Engineer: An aspartate stands out among the largely hydrophobic strands of this site on a gammaproteobacterial ABC-type dipeptide transporter.

The target sequence is: MQTIQTQLEEALTLHQRLSRRARAEAVKDAIAAVGLDLPVLSRYPGELSGGMGQRVMIALALLNNPKVLIADEPTSALDARLRNQILELLVEQCAQRQMAMLLISHDLPLVAAHCDRVLVMYQGRQVDEMPARALPSATHPYTRTLWTCRPNAHTYGQMLPTLDRTLDFTETAHGDR

The starting 63-residue minibinder is: QDYVNVFFFANLSEEDKKELIKKIAEVAEEAQEKGRSRKEYIERLAKALKEEFKDKFPVFLIS

A model of the two together, with the target as the first chain:
């Protein structure tokens, strides 16, 4: 069983050659960046709330200095208020560090509120692309179906209706753009 | 099944964005053809993007 500090420092030593002091400082900076108090570093993973645990996972990601972050349903286990807080944190960190984020989520209202662009995929093909704020006003029938027919956020990405045969066959989908 | 709504906030060049989107589409199409689970699709996507861009910039997955 390892403390949060030990786990974060070990992640650094796998990918970077830093002095002991530089590692400890990087870990402190990452924890502060995700809005956690430094005493969290002496705790164990089982002692963290779900929101604290997710912030630690984000800190771990930031220590890897990514240019592209893939976030797979990063808020699905959290209540609604914490979901907004965590996604705001991710967006803020991406902006500050000039990172890109590929967010995979079924929570379309959350996406519309916080994200930049939406890429709508159906059966392995891109069928729509828009500014995220335009999701409520989307005109593409499949995108409309995602927005209107599945108000329960936890099911949007999993069980989508196959509605319109003309959309499945549009030749305007430029998969090679 | 493997219908994952892919949403991004990109600070990438237009060329890198195009390549990213192309790779996502390739992995998504293969996952659909082979009936892969959503979890396997995500794992393969992360691996594919890490490999595609390994000489340009780091890619990291959280879930």
């Amino acid at each position: 069983m390892q403390t949060i500090q030990t786990q974060l420092e070990e992640a650094l030593t796998l990918h970077q050659r830093l002095s002991r002091r530089a590692r400890a400082e990087a870990v402190k900076d990452a924890i502060a960046a995700v809005g956690l108090d430094l005493p969290v570093l002496s705790r164990y993973p089982g002692e963290l709330s779900g929101g604290m645990g997710q912030r630690v996972m984000i800190a771990l990601a930031l220590l890897n200095n990514p240019k592209v972050l893939i976030a797979d349903e990063p808020t699905s286990a959290l209540d609604a208020r914490l979901r907004n807080q965590i996604l705001e944190l991710l967006v803020e960190q991406c902006a500050q560090r000039q990172m890109a984020m590929l967010l995979i989520s079924h929570d379309l209202p959350l996406v519309a509120a916080h994200c930049d662009r939406v890429l709508v995929m159906y059966q392995g093909r891109q069928v729509d692309e828009m500014p995220a704020r335009a999701l409520p006003s989307a005109t593409h029938p499949y995108t409309r179906t995602l927005w209107t027919c599945r108000p329960n956020a936890h099911t949007y990405g999993q069980m989508l209706p196959t509605l319109d045969r003309t959309l499945d066959f549009t030749e305007t989908a430029h998969g090679d753009r | 099944q493997d219908y994952v709504n892919v949403f991004f906030f990109a600070n990438l060049s237009e060329e890198d964005k195009k390549e990213l989107i192309k790779k996502i589409a390739e992995v998504a199409e293969e996952a659909q053809e082979k009936g892969r689970s959503r979890k396997e699709y995500i794992e393969r996507l992360a691996k594919a993007l890490k490999e595609e861009f390994k000489d340009k910039f780091p890619v990291f997955l959280i879930s």

Analyst: That is the target's D72, which forms a salt bridge with the binder's R38. Every structure and outcome here is computed, with no affinity measured. Mutations are always in the binder, and the residues they contact belong to the target.

Engineer: Take R38Y/I62F. R38 also bridges to E73, while I62, on the second strand, lies against L69 and A71. Does this weaken the predicted interaction?

Analyst: Yes, greatly. Y38 hydrogen-bonds to D72, and F62 reaches M57, I58 and L90. The extra packing may not repay the lost salt bridges.

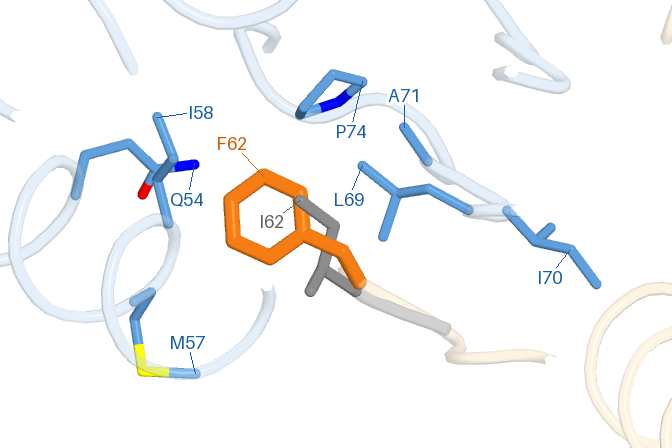
I62F near the target's M57, I58 and L69, with the old side chain gray, the new one orange and target residues blue. Here and below, any dashes link polar atoms that lie close in one sampled model; the description keeps to bonds found in a majority of the models.

Engineer: In Q1S/F7I, Q1 has no lasting contact, and F7, on the first strand, grazes L102 and L119. Is the modelled grip weaker or stronger?

Analyst: Much weaker. Both replacements stay about as detached, and the binder's N11 loses its backbone hydrogen bond to K67. The contacts hardly explain so large a drop.

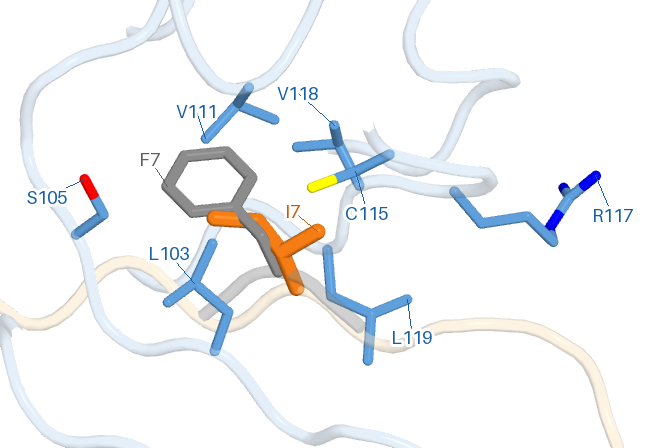
F7I with the target's L103, V118 and L119.

Engineer: N11M/K18F changes that loop asparagine, which also touches Q98, and a first-helix lysine with no steady partner. How does the predicted interaction change?

Analyst: It is sharply diminished. M11 only skims Q98 and lacks the K67 bond, while F18 finds no partner. Apparently the added hydrophobic surface goes unused.

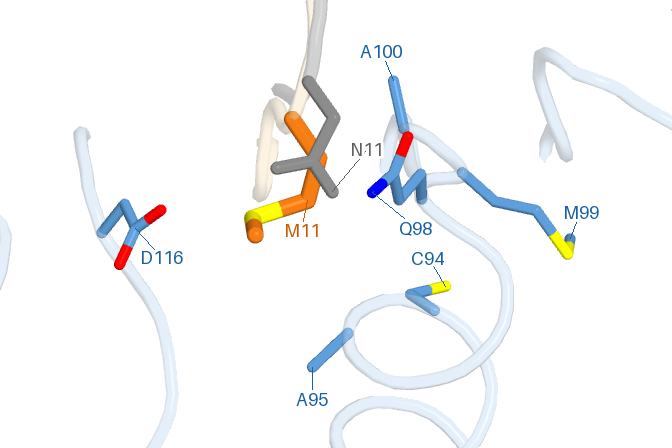
N11M with the target's C94, Q98 and M99.

Engineer: In V4M/P58E, V4 brushes I104 and M121, while P58, in a loop, touches P66 and makes backbone bonds with K67 and V68. Where does this land against the start?

Analyst: Above it in the predictions, so it becomes the incumbent. M4 remains loosely engaged and E58 keeps proline's contacts. Glutamate might suit the nearby K67, but no salt bridge appears, leaving the gain unexplained.

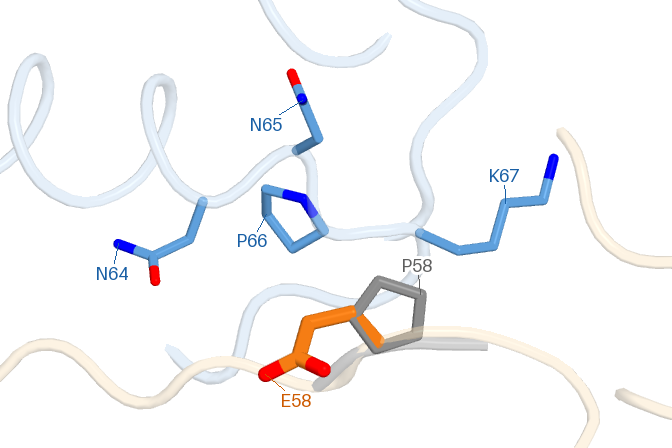
P58E with the target's N65, P66 and K67.

Engineer: I21K/V59S replaces a first-helix residue resting on L119 and a second-strand residue against V68 and I70. Is predicted binding improved?

Analyst: No, it regresses badly. K21 keeps L119 and gains a salt bridge to E129, but S59 scarcely reaches its neighbours, and nearby binder loops release K67. Serine is probably too small and polar for that patch.

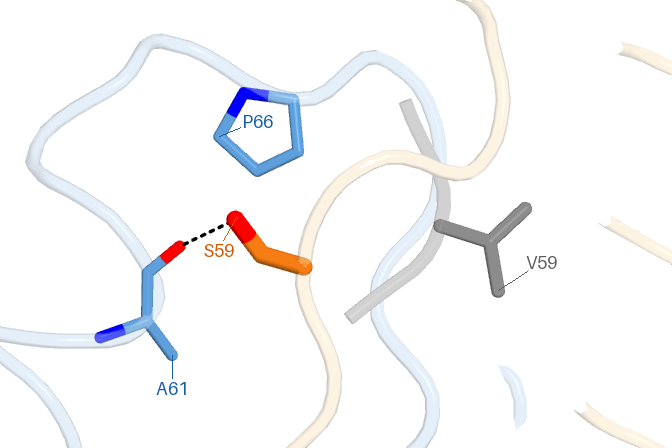
V59S near the target's A61 and P66, with the old binder laid onto the new pose.

Engineer: I42K/L45F changes the second helix, where I42 contacts D72 and I104, and L45 grazes L102. Is this design or the incumbent expected to bind more tightly?

Analyst: The incumbent, by far. F45 picks up I104, but K42 loses it and makes no salt bridge with D72. The binder's R38 also releases E73, perhaps because a second positive charge disturbs that corner.

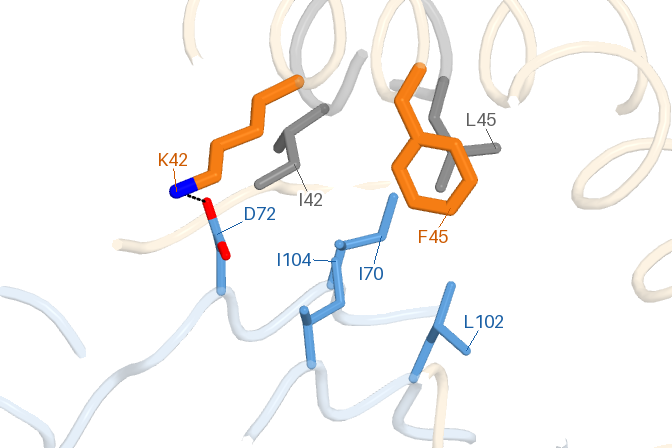
I42K/L45F with the target's D72, L102 and I104.

Engineer: In N5L/A10L/A25L, first-strand N5 and A10 lightly touch V120 and A100 respectively, and first-helix A25 grazes M121. Does this weaken the modelled interaction?

Analyst: No, it tightens, and all three carry forward. L5 settles against S105, L108 and V120, and L25 against M121, while L10 only skims D116. Leucines plausibly fill hydrophobic space, though none can take sole credit.

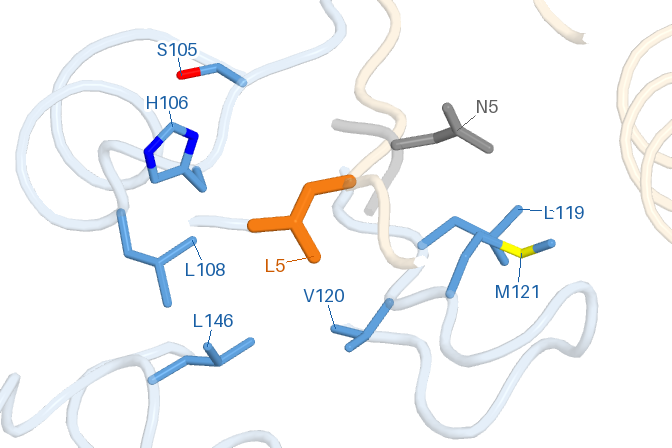
N5L with the target's S105, L108 and V120.

Engineer: Consider F60T/L61I on the second strand. F60 covers A61, N64, P66 and L69, and L61 rests on I70. What happens to the predicted grip?

Analyst: It weakens. T60 keeps the backbone bonds but loses N64 and L69, and I61 hardly reaches I70. Thinner hydrophobic packing is a possible cause, from either mutation.

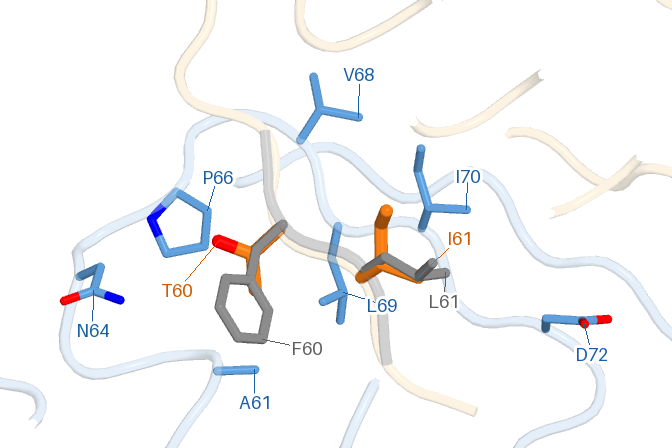
F60T/L61I with the target's A61, P66, L69 and I70.

Engineer: F57P/V59S changes a loop residue lying on K67 and V68, plus the valine against V68 and I70. How is the computed interaction altered?

Analyst: It is greatly diminished. The pose shifts, putting P57 on H15 and S59 on A61. Both designs containing V59S fall heavily, which casts suspicion on serine without isolating it.

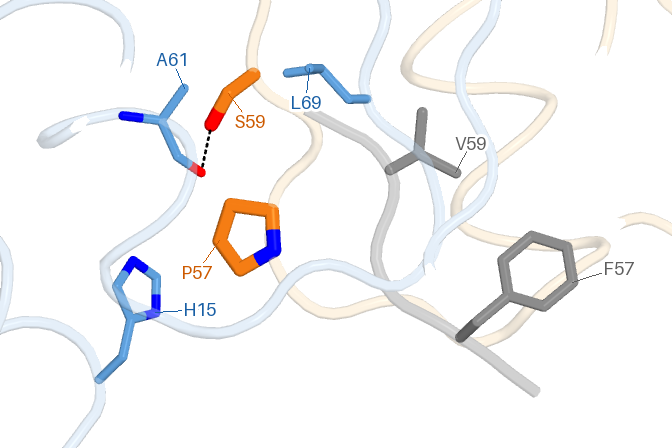
F57P/V59S near the target's H15, A61 and L69, with the old binder laid onto the new pose.

Engineer: In L5F/L45H, L5 contacts S105, L108 and V120, and L45 grazes L102. Where does this rank against the incumbent?

Analyst: Far below it in the predictions. F5 moves to L102, I104 and M121, with a backbone bond to L119, and H45 has no steady partner. The ring may displace the strand, or histidine may unsettle the binder's core.

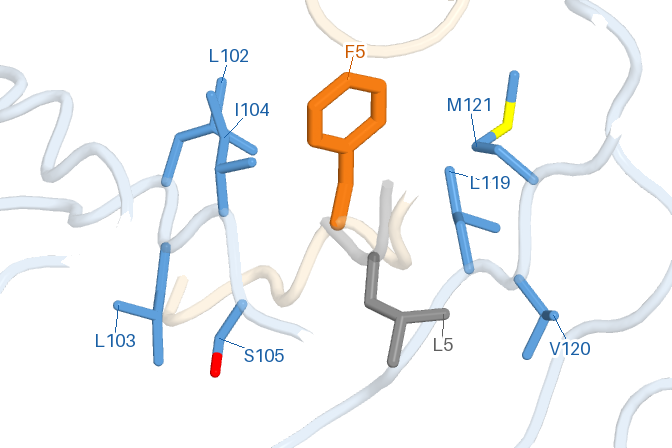
L5F with the target's L102, I104 and M121.

Engineer: Next is M4D/F57P. In the incumbent, M4 contacts I104 and M121, bonding to the latter's backbone, and F57 lies on K67 and V68. Is this a predicted improvement?

Analyst: Yes, and it becomes the incumbent. In a shifted pose, D4 hydrogen-bonds with H106 and the Q123 backbone and touches Y122, while P57 keeps K67. The binder's Y3 gains backbone bonds to Q123 and G124, so better anchoring of the first strand may explain it. Proline at 57 is evidently tolerable.

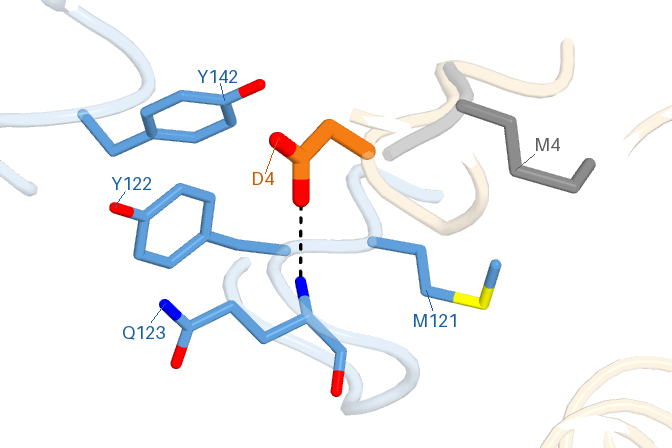
M4D near the target's M121, Y122 and Q123, with the old binder laid onto the new pose.

Engineer: In K17F/F60V, first-helix K17 leans on R117, and F60 covers the target's L60, A61, N64, P66 and L69. Which is predicted to bind more tightly, this or the incumbent?

Analyst: They look equivalent, so the incumbent stays. F17 adds E129, and V60 retains A61, P66, L69 and the backbone bonds. A smaller hydrophobic residue may suffice at 60, unless the mutations offset each other.

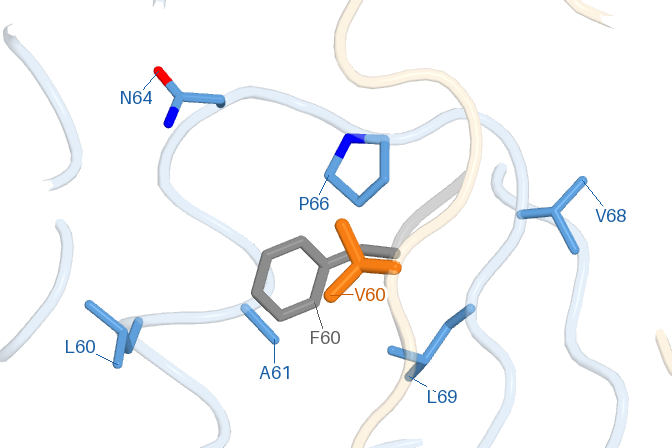
F60V with the target's A61, P66 and L69.

Engineer: Take L10K/I24R. L10 now sits against V91, M101 and C115, with a backbone bond to M101, and first-helix I24 covers L102 and L119. Does the predicted interaction weaken?

Analyst: Yes, severely. K10 merely brushes D116, R24 trades L102 for M121 and a hydrogen bond to Q126, and the binder's Y3 loses its backbone bonds. Charges probably fit poorly on these hydrophobic surfaces.

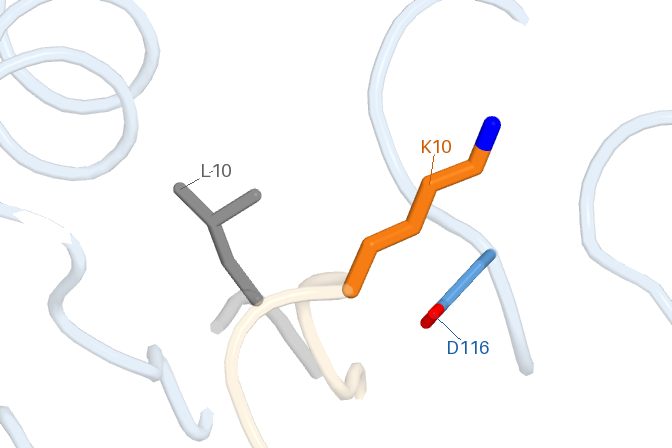
L10K near the target's D116, with the old binder laid onto the new pose.

Engineer: In F7V/I21K/E58V, F7 contacts L102, I104, L119 and M121, I21 touches L119 and E129, and E58 bonds to the K67 and V68 backbones. Is the modelled grip stronger or weaker?

Analyst: Far weaker. V7 makes only glancing contact, without phenylalanine's backbone bond to L119, and V58 loses its backbone bonds too. K21 again bridges to E129, but disrupted strand pairing likely outweighs that.

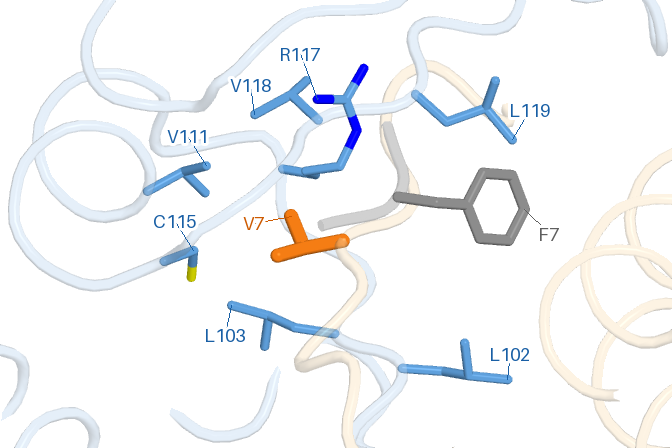
F7V with the target's L102, V118 and L119.

Engineer: In F9L/L25R/S63D, first-strand F9 spans L102 and R117 through L119, L25 contacts M121, R125 and Q126, and terminal S63 grazes D72. What is the predicted effect?

Analyst: The interaction is diminished. L9 keeps its backbone bonds but packs only against L102, R25 retains just Q126, now hydrogen-bonded, and D63 stays peripheral. Reduced hydrophobic coverage is a plausible cause.

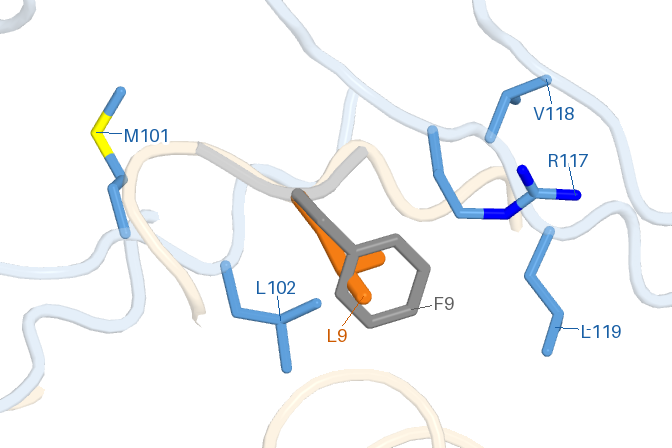
F9L with the target's L102, R117 and L119.

Engineer: With V6I/I24F, V6 touches L108 and bonds to the S105 backbone, while I24 covers L102 and L119. Where does the prediction place it?

Analyst: Far below the incumbent. The pose shifts, I6 pairs with L119 instead, and F24 swaps L119 for M121. Extra bulk may push the first strand out of register.

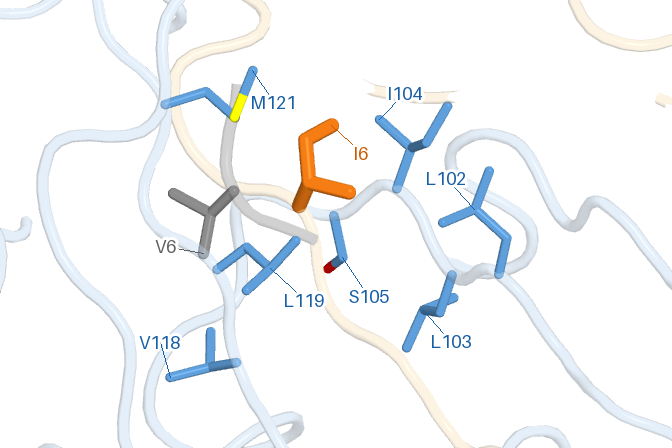
V6I with the target's L102, I104 and L119.

Engineer: In N11G/L20F, N11 now hydrogen-bonds with M99 and D116, and first-helix L20 touches L102. Does predicted binding improve?

Analyst: It is neither better nor worse, and the incumbent stays. G11 keeps the backbone bond to D116, and F20 moves to V68. The asparagine side chain seems dispensable in this combination.

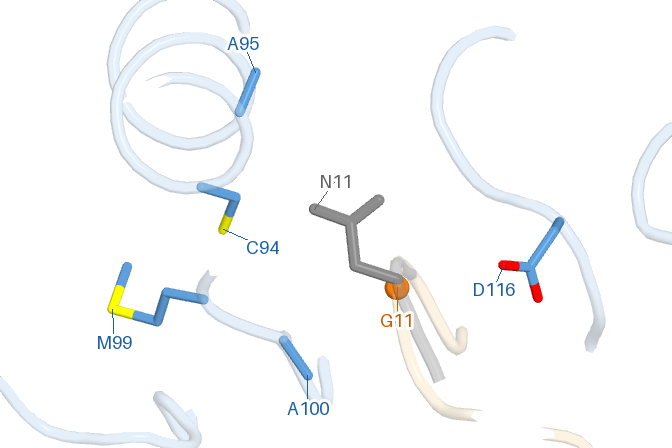
N11G with the target's M99, A100 and D116.

Engineer: Consider F8W/L10H/I24T. First-strand F8 nests among L108, V111, A112, C115, V118, A132 and L135, bonding to the L103 backbone. L10 contacts V91, M101 and C115, and I24 covers L102 and L119. Does this or the incumbent have tighter predicted binding?

Analyst: The incumbent, by a wide margin. W8 retains only C115, H10 is loosely engaged, and T24 loses L102. Tryptophan may overfill the pocket, though the polar replacements could matter as much.

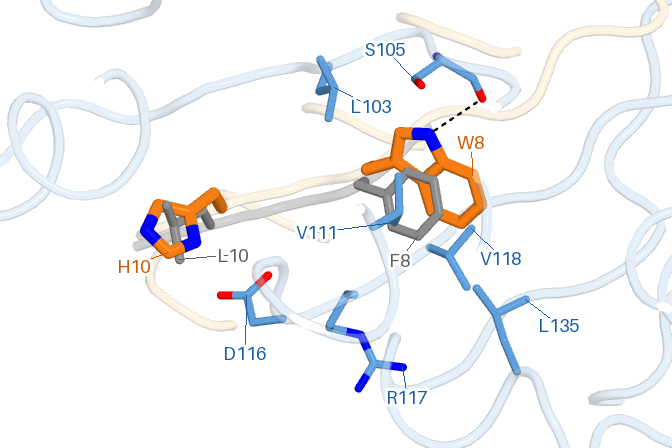
F8W/L10H with the target's L103, V111, V118 and L135.

Engineer: Which design is best overall, and what does this target want?

Analyst: The best carries V4D/N5L/A10L/A25L/F57P/P58E and ranks far above the start, with a confidently predicted interface.

Its sequence is: QDYDLVFFFLNLSEEDKKELIKKILEVAEEAQEKGRSRKEYIERLAKALKEEFKDKPEVFLIS

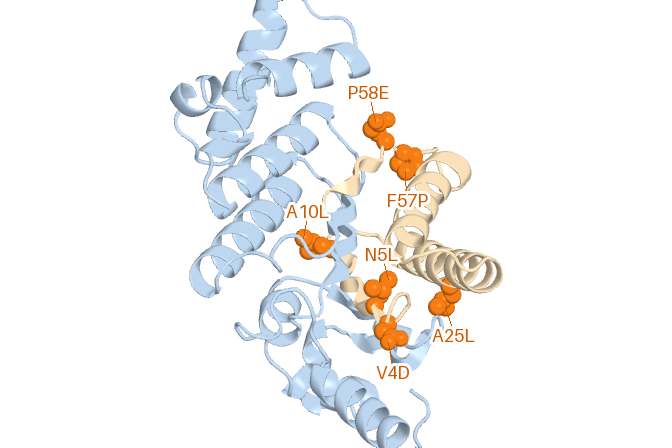
The final complex, with the target pale blue, the binder pale orange and side chains differing from the start as orange spheres.

Analyst: The predictions favor a binder that completes the target's sheet. Its first strand pairs with target segments M101 to S105 and D116 to M121, and its second with K67 to D72. On the binder, they favor aspartate at 4 for hydrogen bonding, phenylalanines at 7, 8 and 9, and aliphatic residues at 5, 6, 10, 59, 61 and 62. Position 60 appears to accept phenylalanine or valine. The helices do best with aliphatic residues at 21, 24, 25 and 42, and with arginine at 38 facing the target's D72.

The predictions disfavor charged or polar residues at 10, 21, 24, 25, 42 and 59, smaller side chains at 7 and 9, and added bulk at 5, 6, 8 and 24. Because the mutations come in groups, each single-position preference remains an inference.